The target is an SCP-2 sterol transfer family protein from Fictibacillus: MNWDQWVNDIQKTEFLRPLVGNEAAKVSTEGKTICFTFTNTITGKERSILLSGHDEELRLVCTGECTLSTLIKKGKLSFTGTYREQLKLDSLLYLARSEQSRPKEMV

The starting binder is a nanobody (VHH): QLQLQESGPGLVKPSETLSLTCTVSGGSVLSEYSFEGWIRQPPGKGLEWIGDIDYSEDPLYNPSLENRVTISVDTSKNQFSLKLSSVTAADTAVYYCARLWLDEEDGDPKFVRGQGTLVTVSS

Modelled complex:
């Protein structure tokens, strides 16, 4: 899986901007962990959501083969956010996958 | 099929309160695993998140607006609302309501947005 390309693609997804507001969103990887870091551009405060698991399960959620909620329920991925953050992240990953799979001009 | 429709005055005077309502059809507001919210796009600028409210009626607001914004839900009318107080010309924008939820049958997250409504703040 080309994680650098995937990270860049989801950060460019237009719909992410409305859902994160004035927060600067950054996605990074370290080993078997994907970190979603949100920085409030006014206050400078940060918050992070960590998603951890084996490469295969991370690949499944990132390619759209499984939803994040399914893999968390099965105990295949570890997740550190609140439910609201889980739903937002699950939805961002789902919508980003749909855009990546679709011809341009489809929304 | 779930649909959202914005309604409210298209013209608001400076210093007054902008008030918009979003009517939901084909589904219920405050469904478990959902949240509803408001986005705007000022002329010539990008989309800006205003705030959202989840099924427990816990709001989360854009910090730059939080002093002036209230999002609320009326379950009896299947609606949710935006109030933005003390408006200025900078609040002129196309306003959209939106909903994000987890579909109980297939487990997939879903997203829908209204058509948008222009609100102009002008004397």
């Amino acid at each position: 899986m080309n994680w650098d390309q995937w990270v860049n693609d989801i950060q460019k997804t237009e719909f992410l901007r409305p859902l994160v507001g004035n927060e600067a969103a950054k996605v990074s990887t370290e080993g078997k962990t994907i970190c979603f870091t949100f920085t409030n551009t006014i206050t400078g405060k940060e918050r992070s959501i960590l998603l951890s698991g084996h490469d295969e399960e991370l690949r499944l959620v990132c390619t759209g083969e499984c939803t994040l909620s399914t893999l968390i329920k099965k105990g295949k991925l570890s997740f550190t956010g609140t439910y609201r953050e889980q739903l937002k992240l699950d939805s961002l990953l789902y919508l980003a996958r749909s855009e990546q799979s679709r011809p341009k001009e489809m929304v | 099929q779930l649909q959202l429709q914005e309604s409210g005055p298209g013209l608001v005077k400076p210093s007054e309160t902008l008030s918009l309502t979003c009517t939901v059809s084909g589904g219920s507001v405050l469904s478990e695993y959902s949240f509803e919210g408001w986005i705007r796009q000022p002329p010539g600028k990008g989309l800006e998140w205003i705030g959202d409210i989840d099924y427990s009626e816990d709001p989360l607001y854009n910090p730059s607006l939080e002093n002036r914004v209230t999002i609320s839900v009326d379950t009896s009318k299947n609606q949710f609302s935006l109030k933005l107080s003390s408006v200025t010309a900078a609040d002129t924008a196309v306003y959209y309501c939106a909903r994000l939820w987890l579909d109980e049958e297939d487990g997939d997250p879903k997203f829908v947005r209204g058509q948008g409504t222009l609100v102009t703040v002008s004397s």

The site centers on a helical stretch of the target, where positively charged Arg84 and Lys88 lie beside Tyr83, Leu87, Asp90 and Ser91. The binder's CDR2 loop meets the two positive charges, while CDR1 and CDR3 cover their neighbors.

Structures and outcomes here all come from computed predictions of the interface, not from measurements. Every substitution is in the binder, and numbering runs sequentially along each chain rather than by an antibody scheme.

## Trial 1: D52F, P59M

Binder Asp52 forms salt bridges with target Arg84 and Lys88, and Pro59 grazes Arg84. Replacing both is expected to reduce affinity. No reliable binding pose emerges, plausibly because phenylalanine cannot pair with either charge.

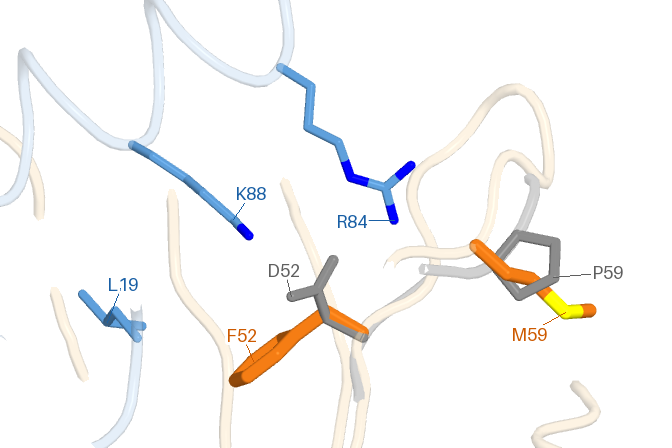
D52F and P59M overlaid on the earlier pose near target Arg84 and Lys88, with old side chains gray, new ones orange and target residues blue. Dashes in these pictures mark polar contacts in a single prediction; the text follows the consensus of the predictions, so the two can differ.

## Trial 2: L60E, L100A, P109L

Binder Leu60 rests on target Arg84, Leu100 on Lys88 and Ser91, and Pro109 on Thr67, Asp90 and Ser91. Reduced affinity is expected from this combination. The variant cannot be placed with confidence, so its contacts cannot show which substitution is responsible.

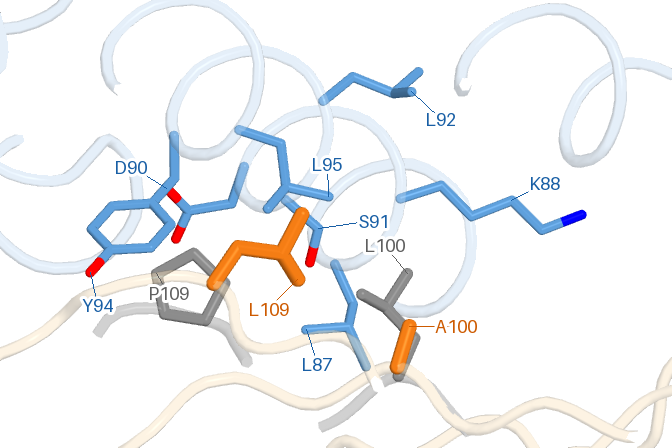
P109L and L100A on the earlier pose, near target Lys88, Asp90 and Ser91.

## Trial 3: D58S, L102I, P109L

Binder Asp58 holds target Arg84 through a salt bridge and a backbone hydrogen bond. Leu102 brushes target Ser69 and Leu87, and Pro109 covers Thr67, Asp90 and Ser91. These substitutions are expected to reduce affinity, and the pose is uncertain. P109L, shared with trial 2, is a possible cause.

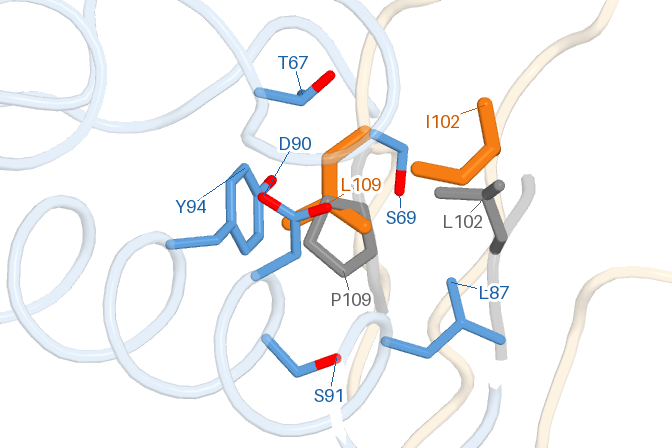
P109L and L102I beside target Thr67, Leu87 and Asp90.

## Trial 4: Y33M, Y55A

Binder Tyr33 lies against target Tyr83, while binder Tyr55 has no steady partner. Predicted affinity is essentially unchanged, so the starting design stays. Met33 keeps the Tyr83 contact and adds a backbone hydrogen bond, and binder Phe111 picks up target Phe15. Neither replaced ring seems essential in this design.

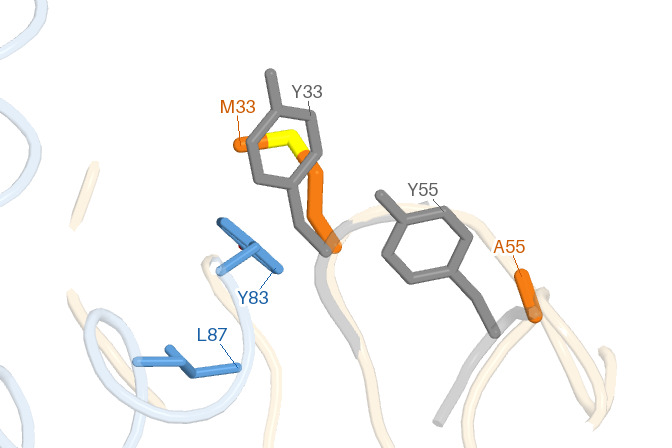
Y33M and Y55A with target Tyr83 and Leu87.

## Trial 5: D52N, L102K, P109L

Binder Asp52 pairs with target Arg84 and Lys88, Leu102 skims Ser69 and Leu87, and Pro109 meets Thr67, Asp90 and Ser91. The expected effect is reduced affinity, with no dependable pose. Asparagine keeps aspartate's shape without its charge, which may matter, but the recurring P109L and the new lysine could also contribute.

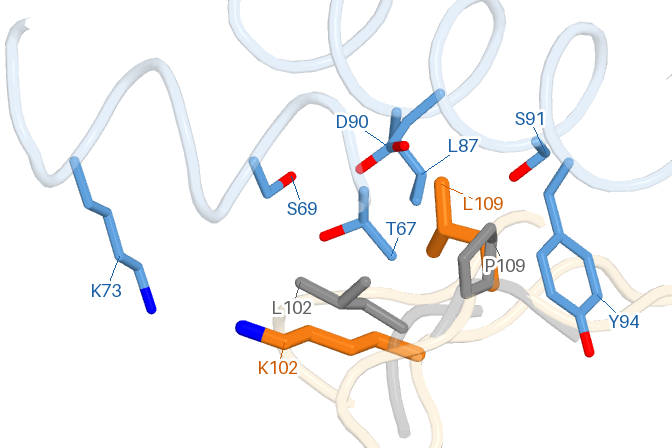
P109L and L102K on the earlier pose, near target Ser69, Leu87 and Asp90.

## Trial 6: Y33N, D52K, D108N

Binder Tyr33 contacts target Tyr83, Asp52 bridges Arg84 and Lys88, and Asp108 just reaches Thr67 and Tyr94. Changing all three is expected to reduce affinity. The pose is unresolved, but repulsion between Lys52 and the target's two positive charges is a reasonable explanation.

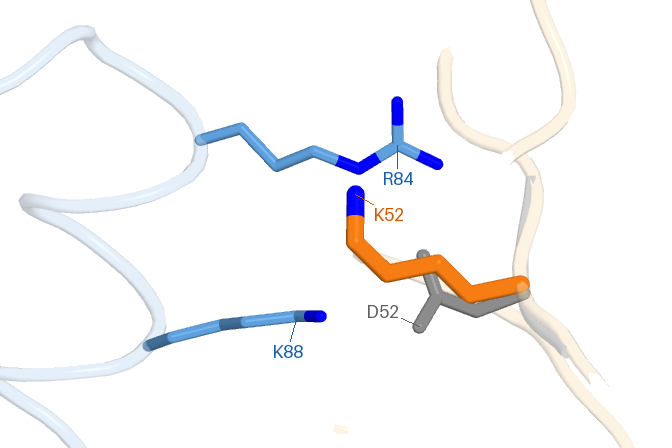
D52K on the earlier pose, facing target Arg84 and Lys88.

## Trial 7: Y33R, L60E, P109F

Binder Tyr33 leans on target Tyr83, Leu60 on Arg84, and Pro109 on Thr67, Asp90 and Ser91. Together the substitutions are expected to enhance affinity, and all three enter the best design so far.

Arg33 stays against Tyr83 and adds a backbone hydrogen bond. Glu60 forms salt bridges with target Arg84 and Lys88, and Phe109 extends proline's contacts to target Leu87. Nearby, binder Phe35, Leu102 and Phe111 gain packing against target Tyr83, Leu87 and Ser91 respectively, while Leu100 leaves Ser91. Fuller charge pairing and hydrophobic coverage probably help, though no substitution is isolated.

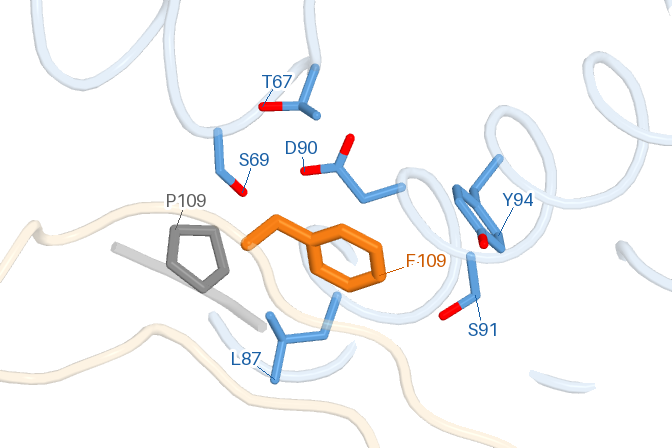
P109F near target Thr67, Leu87, Asp90 and Ser91, with the old binder overlaid on the new pose.

## Trial 8: F35Y, F109R

Binder Phe35 now touches target Tyr83, Arg84 and Leu87, and Phe109 covers Thr67, Leu87, Asp90 and Ser91. A large reduction in affinity is expected, and no trustworthy pose results. Both substitutions bring polar groups toward Leu87, which may spoil its hydrophobic packing.

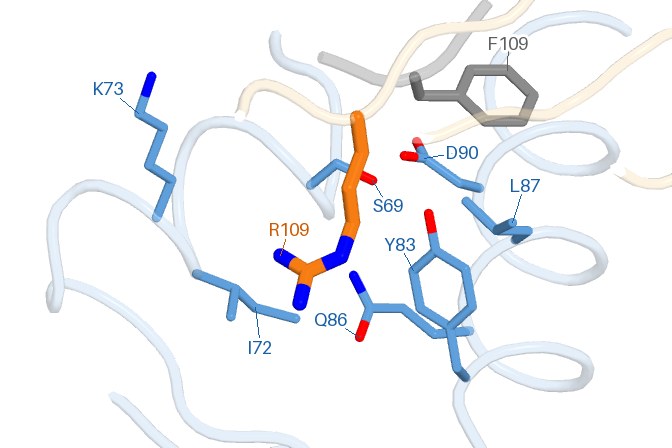
F109R among target Tyr83, Gln86, Leu87 and Asp90.

## Trial 9: Y55F, L100G, F109W

In the best design so far, binder Tyr55 sits against target Tyr83, while Leu100 and Phe109 share Leu87. This set is expected to reduce affinity sharply, leaving the pose undetermined. Tryptophan may be too bulky, glycine may loosen CDR3, or the lost tyrosine hydroxyl may matter.

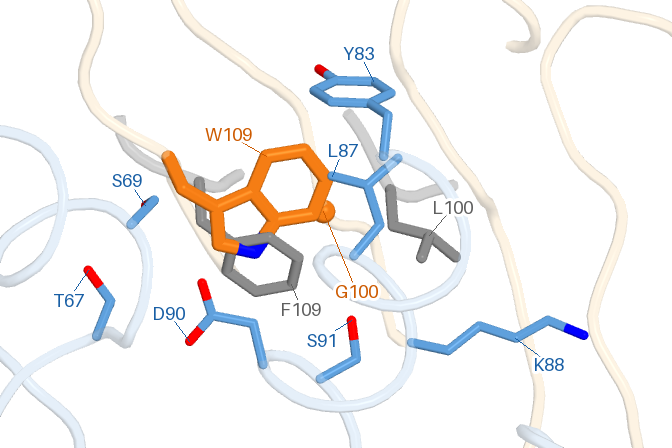
F109W and L100G with target Leu87, Asp90 and Ser91.

## Trial 10: E32L, D54Q, W101V

Binder Asp54 forms a salt bridge with target Arg84, whereas Glu32 and Trp101 only graze Tyr83 and Leu87 respectively. Predicted affinity is greatly reduced, and the binder has no clear placement. The lost charge pair is a likely contributor, although Trp101 might also support the loop's shape.

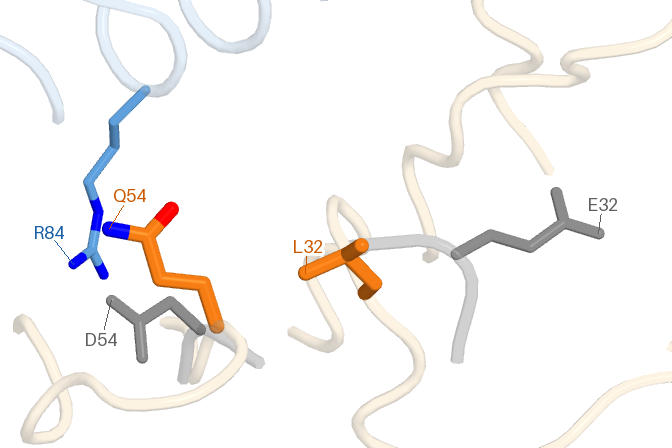
D54Q and E32L on the earlier pose, with target Arg84.

## Trial 11: D52A, Y55W, F111W

Binder Asp52 engages target Arg84 and Lys88, Tyr55 meets Tyr83, and Phe111 lies across Ser91, Tyr94 and Leu95. The substitutions are expected to reduce affinity substantially. With no reliable pose, the likely reading is that alanine gives up the salt bridges, while the larger rings may crowd their partners.

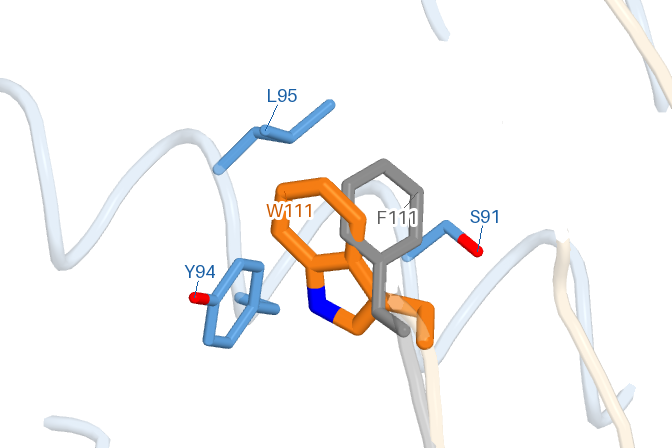
F111W on the earlier pose, against target Ser91, Tyr94 and Leu95.

## Trial 12: W101L, G107P

Binder Trp101 lightly touches target Leu87, as Gly107 does Lys73. Affinity is expected to be much reduced, and the pose is uncertain. Such faint contacts do not explain the loss. Removing a large ring or stiffening the backbone with proline may reshape CDR3.

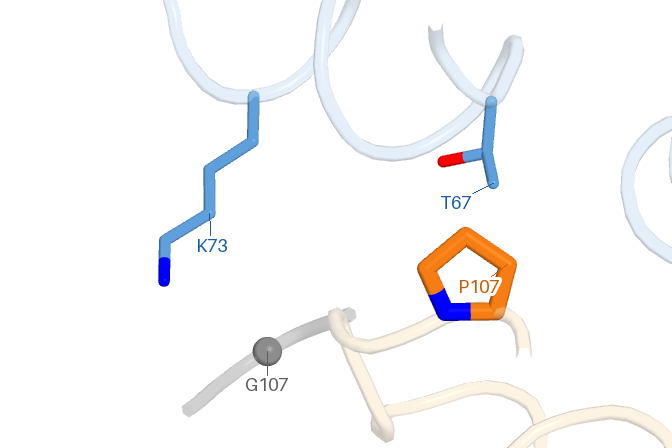
G107P on the earlier pose, near target Thr67 and Lys73.

## Trial 13: R33T, Y55V, F111T

Binder Arg33 and Tyr55 both contact target Tyr83, and Phe111 covers Ser91, Tyr94 and Leu95. The prediction is a steep reduction in affinity, without a settled pose. The short, branched replacements probably cannot reach across these surfaces.

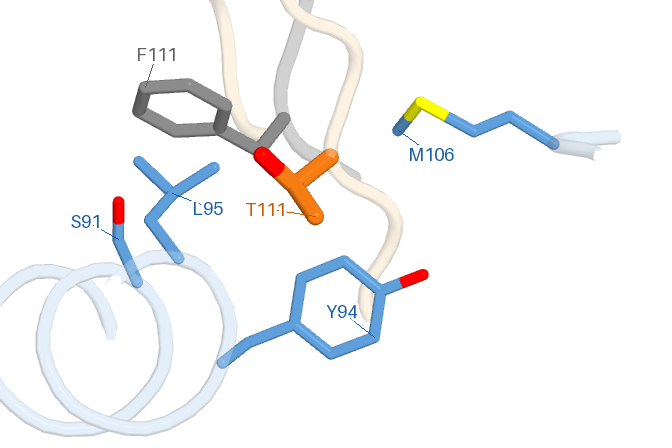
F111T with target Ser91, Tyr94 and Leu95.

## Trial 14: D58S, L100A, L102I

Binder Asp58 now makes only a backbone hydrogen bond to target Arg84. Leu100 rests on target Leu87, and Leu102 on Tyr83 and Leu87. Enhanced affinity is expected, and all three substitutions carry forward.

Ser58 keeps the hydrogen bond, Ile102 keeps both partners, and Ala100 only skims Leu87 and Ser91. Binder Phe109 gains target Tyr94, while Phe35 loses Tyr83. The smaller residue at 100 may let CDR3 settle differently. All three substitutions accompanied P109L in trial 2 or 3, which adds to the suspicion of Leu109, although the surrounding design has changed.

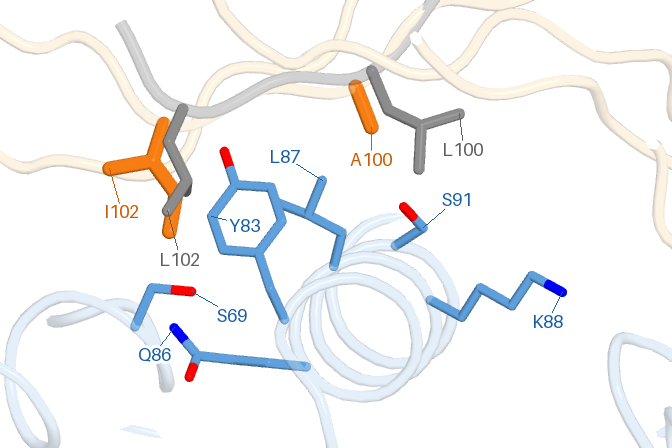
L102I and L100A beside target Tyr83, Leu87 and Ser91.

## Trial 15: F35I, G107Q

Binder Phe35 lies against target Leu87 and Lys88, and Gly107 brushes Thr70 and Lys73. The pair is expected to enhance affinity and joins the best design so far. Ile35 retains only Leu87, Gln107 settles against Lys73, and binder Phe109 loses target Tyr94. Glutamine's reach may add useful contact, or isoleucine may fit more comfortably than the ring.

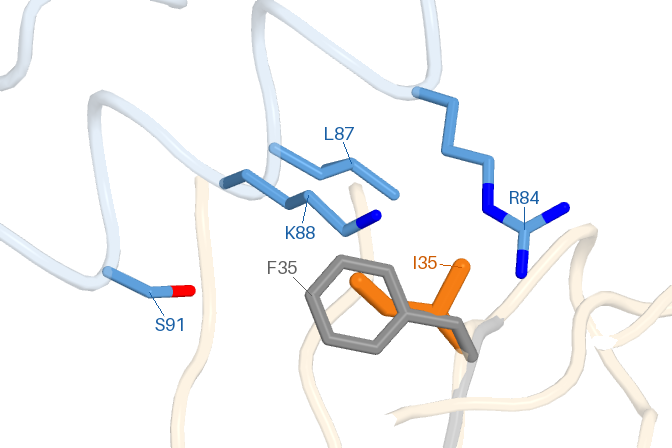
F35I near target Arg84, Leu87 and Lys88.

## Trial 16: I102F, F109Y

Binder Ile102 touches target Tyr83 and Leu87, and Phe109 covers Thr67, Leu87, Asp90 and Ser91. Enlarging both is expected to reduce affinity greatly. No dependable pose remains, perhaps because the space around Leu87 cannot accommodate the extra ring or hydroxyl.

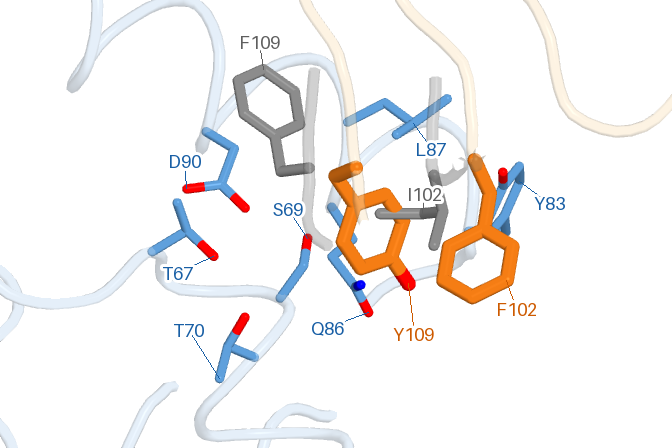
F109Y and I102F on the earlier pose, near target Tyr83, Leu87 and Asp90.

## Trial 17: R33V, S58Q, A100H

Binder Arg33 lies against target Tyr83 with a backbone hydrogen bond, Ser58 has a similar bond to Arg84, and Ala100 grazes Leu87 and Ser91. Strongly reduced affinity is expected.

Both backbone bonds survive, but Val33 loses the packing against Tyr83. His100 contacts Leu87 and hydrogen-bonds to Ser91, so new contacts need not mean a better design. The lost packing, or the cost of burying a bulky polar ring, may outweigh them.

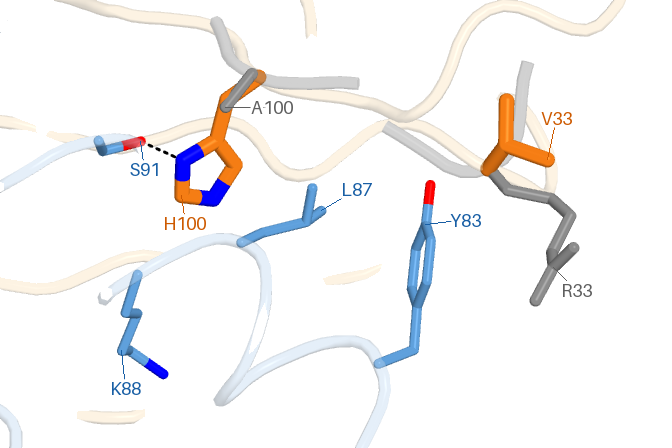
A100H and R33V with target Tyr83, Leu87 and Ser91.

## Trial 18: D52W, E60Q

Binder Asp52 and Glu60 each form salt bridges with target Arg84 and Lys88, and Glu60 also touches Ile42. Replacing both acids is expected to reduce affinity by a wide margin.

The pose shifts, putting Trp52 against target Ser91, while Gln60 hydrogen-bonds to Lys88. Binder Glu32, Glu57 and Ile102 pick up target Arg84, Lys88 and Gln86 respectively, but framework Ile39 loses target Phe15, and Leu47 loses Leu95 and Glu99. The two acids probably help hold the binder in position.

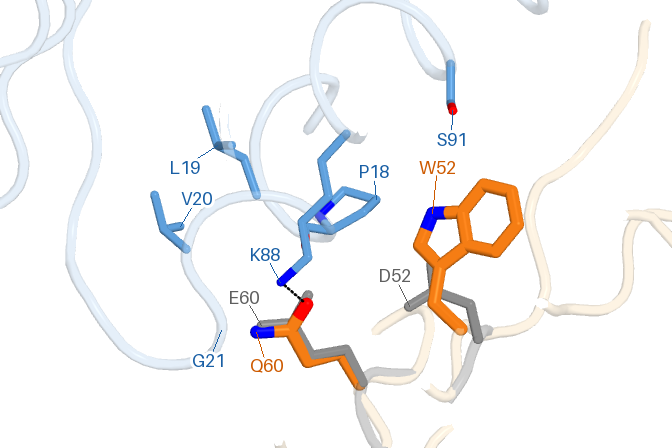
E60Q and D52W near target Lys88 and Ser91, with the old binder overlaid on the new pose.

## The resulting design

The best design overall comes from trial 15: QLQLQESGPGLVKPSETLSLTCTVSGGSVLSERSIEGWIRQPPGKGLEWIGDIDYSESPEYNPSLENRVTISVDTSKNQFSLKLSSVTAADTAVYYCARAWIDEEDQDFKFVRGQGTLVTVSS

It carries Y33R, F35I, D58S, L60E, L100A, L102I, G107Q and P109F, which together are expected to enhance affinity greatly over the start. Its interface is predicted with confidence.

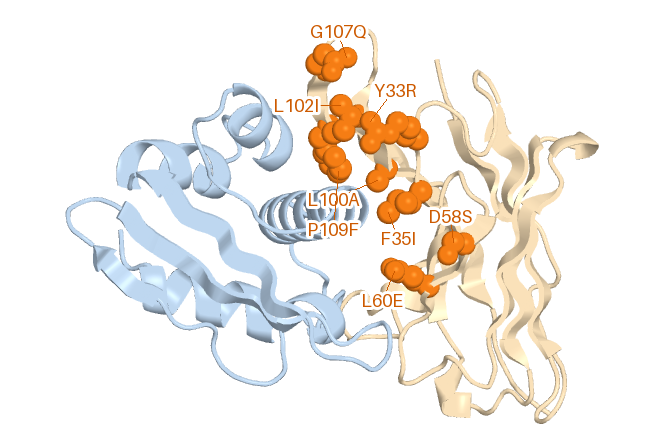
The whole final complex, with the target pale blue, the binder pale orange and side chains that differ from the start as orange spheres.

## What this target wants

The predictions favor acidic side chains at binder positions 52, 54 and 60, facing target Arg84 and Lys88. Serine suffices at 58, where the hydrogen bond involves the backbone.

Around target Tyr83 and Leu87, they favor a long side chain at binder position 33, isoleucines at 35 and 102, and a small alanine at 100. Phenylalanines at 109 and 111 cover the target helix from Leu87 to Leu95. At the edges, binder Gln107 meets target Lys73, and Asp108 hydrogen-bonds to Thr67 and Thr70. The binder's hydrophobic framework residues Ile39, Leu47 and Trp49 gather around target Phe15.

The predictions disfavor designs that remove the central acids, put short branched residues at 33, place glycine or histidine at 100, or replace Trp101, Phe109 or Phe111, even with a similar ring at the last two. Because the substitutions always come in groups, each single-position preference remains an inference.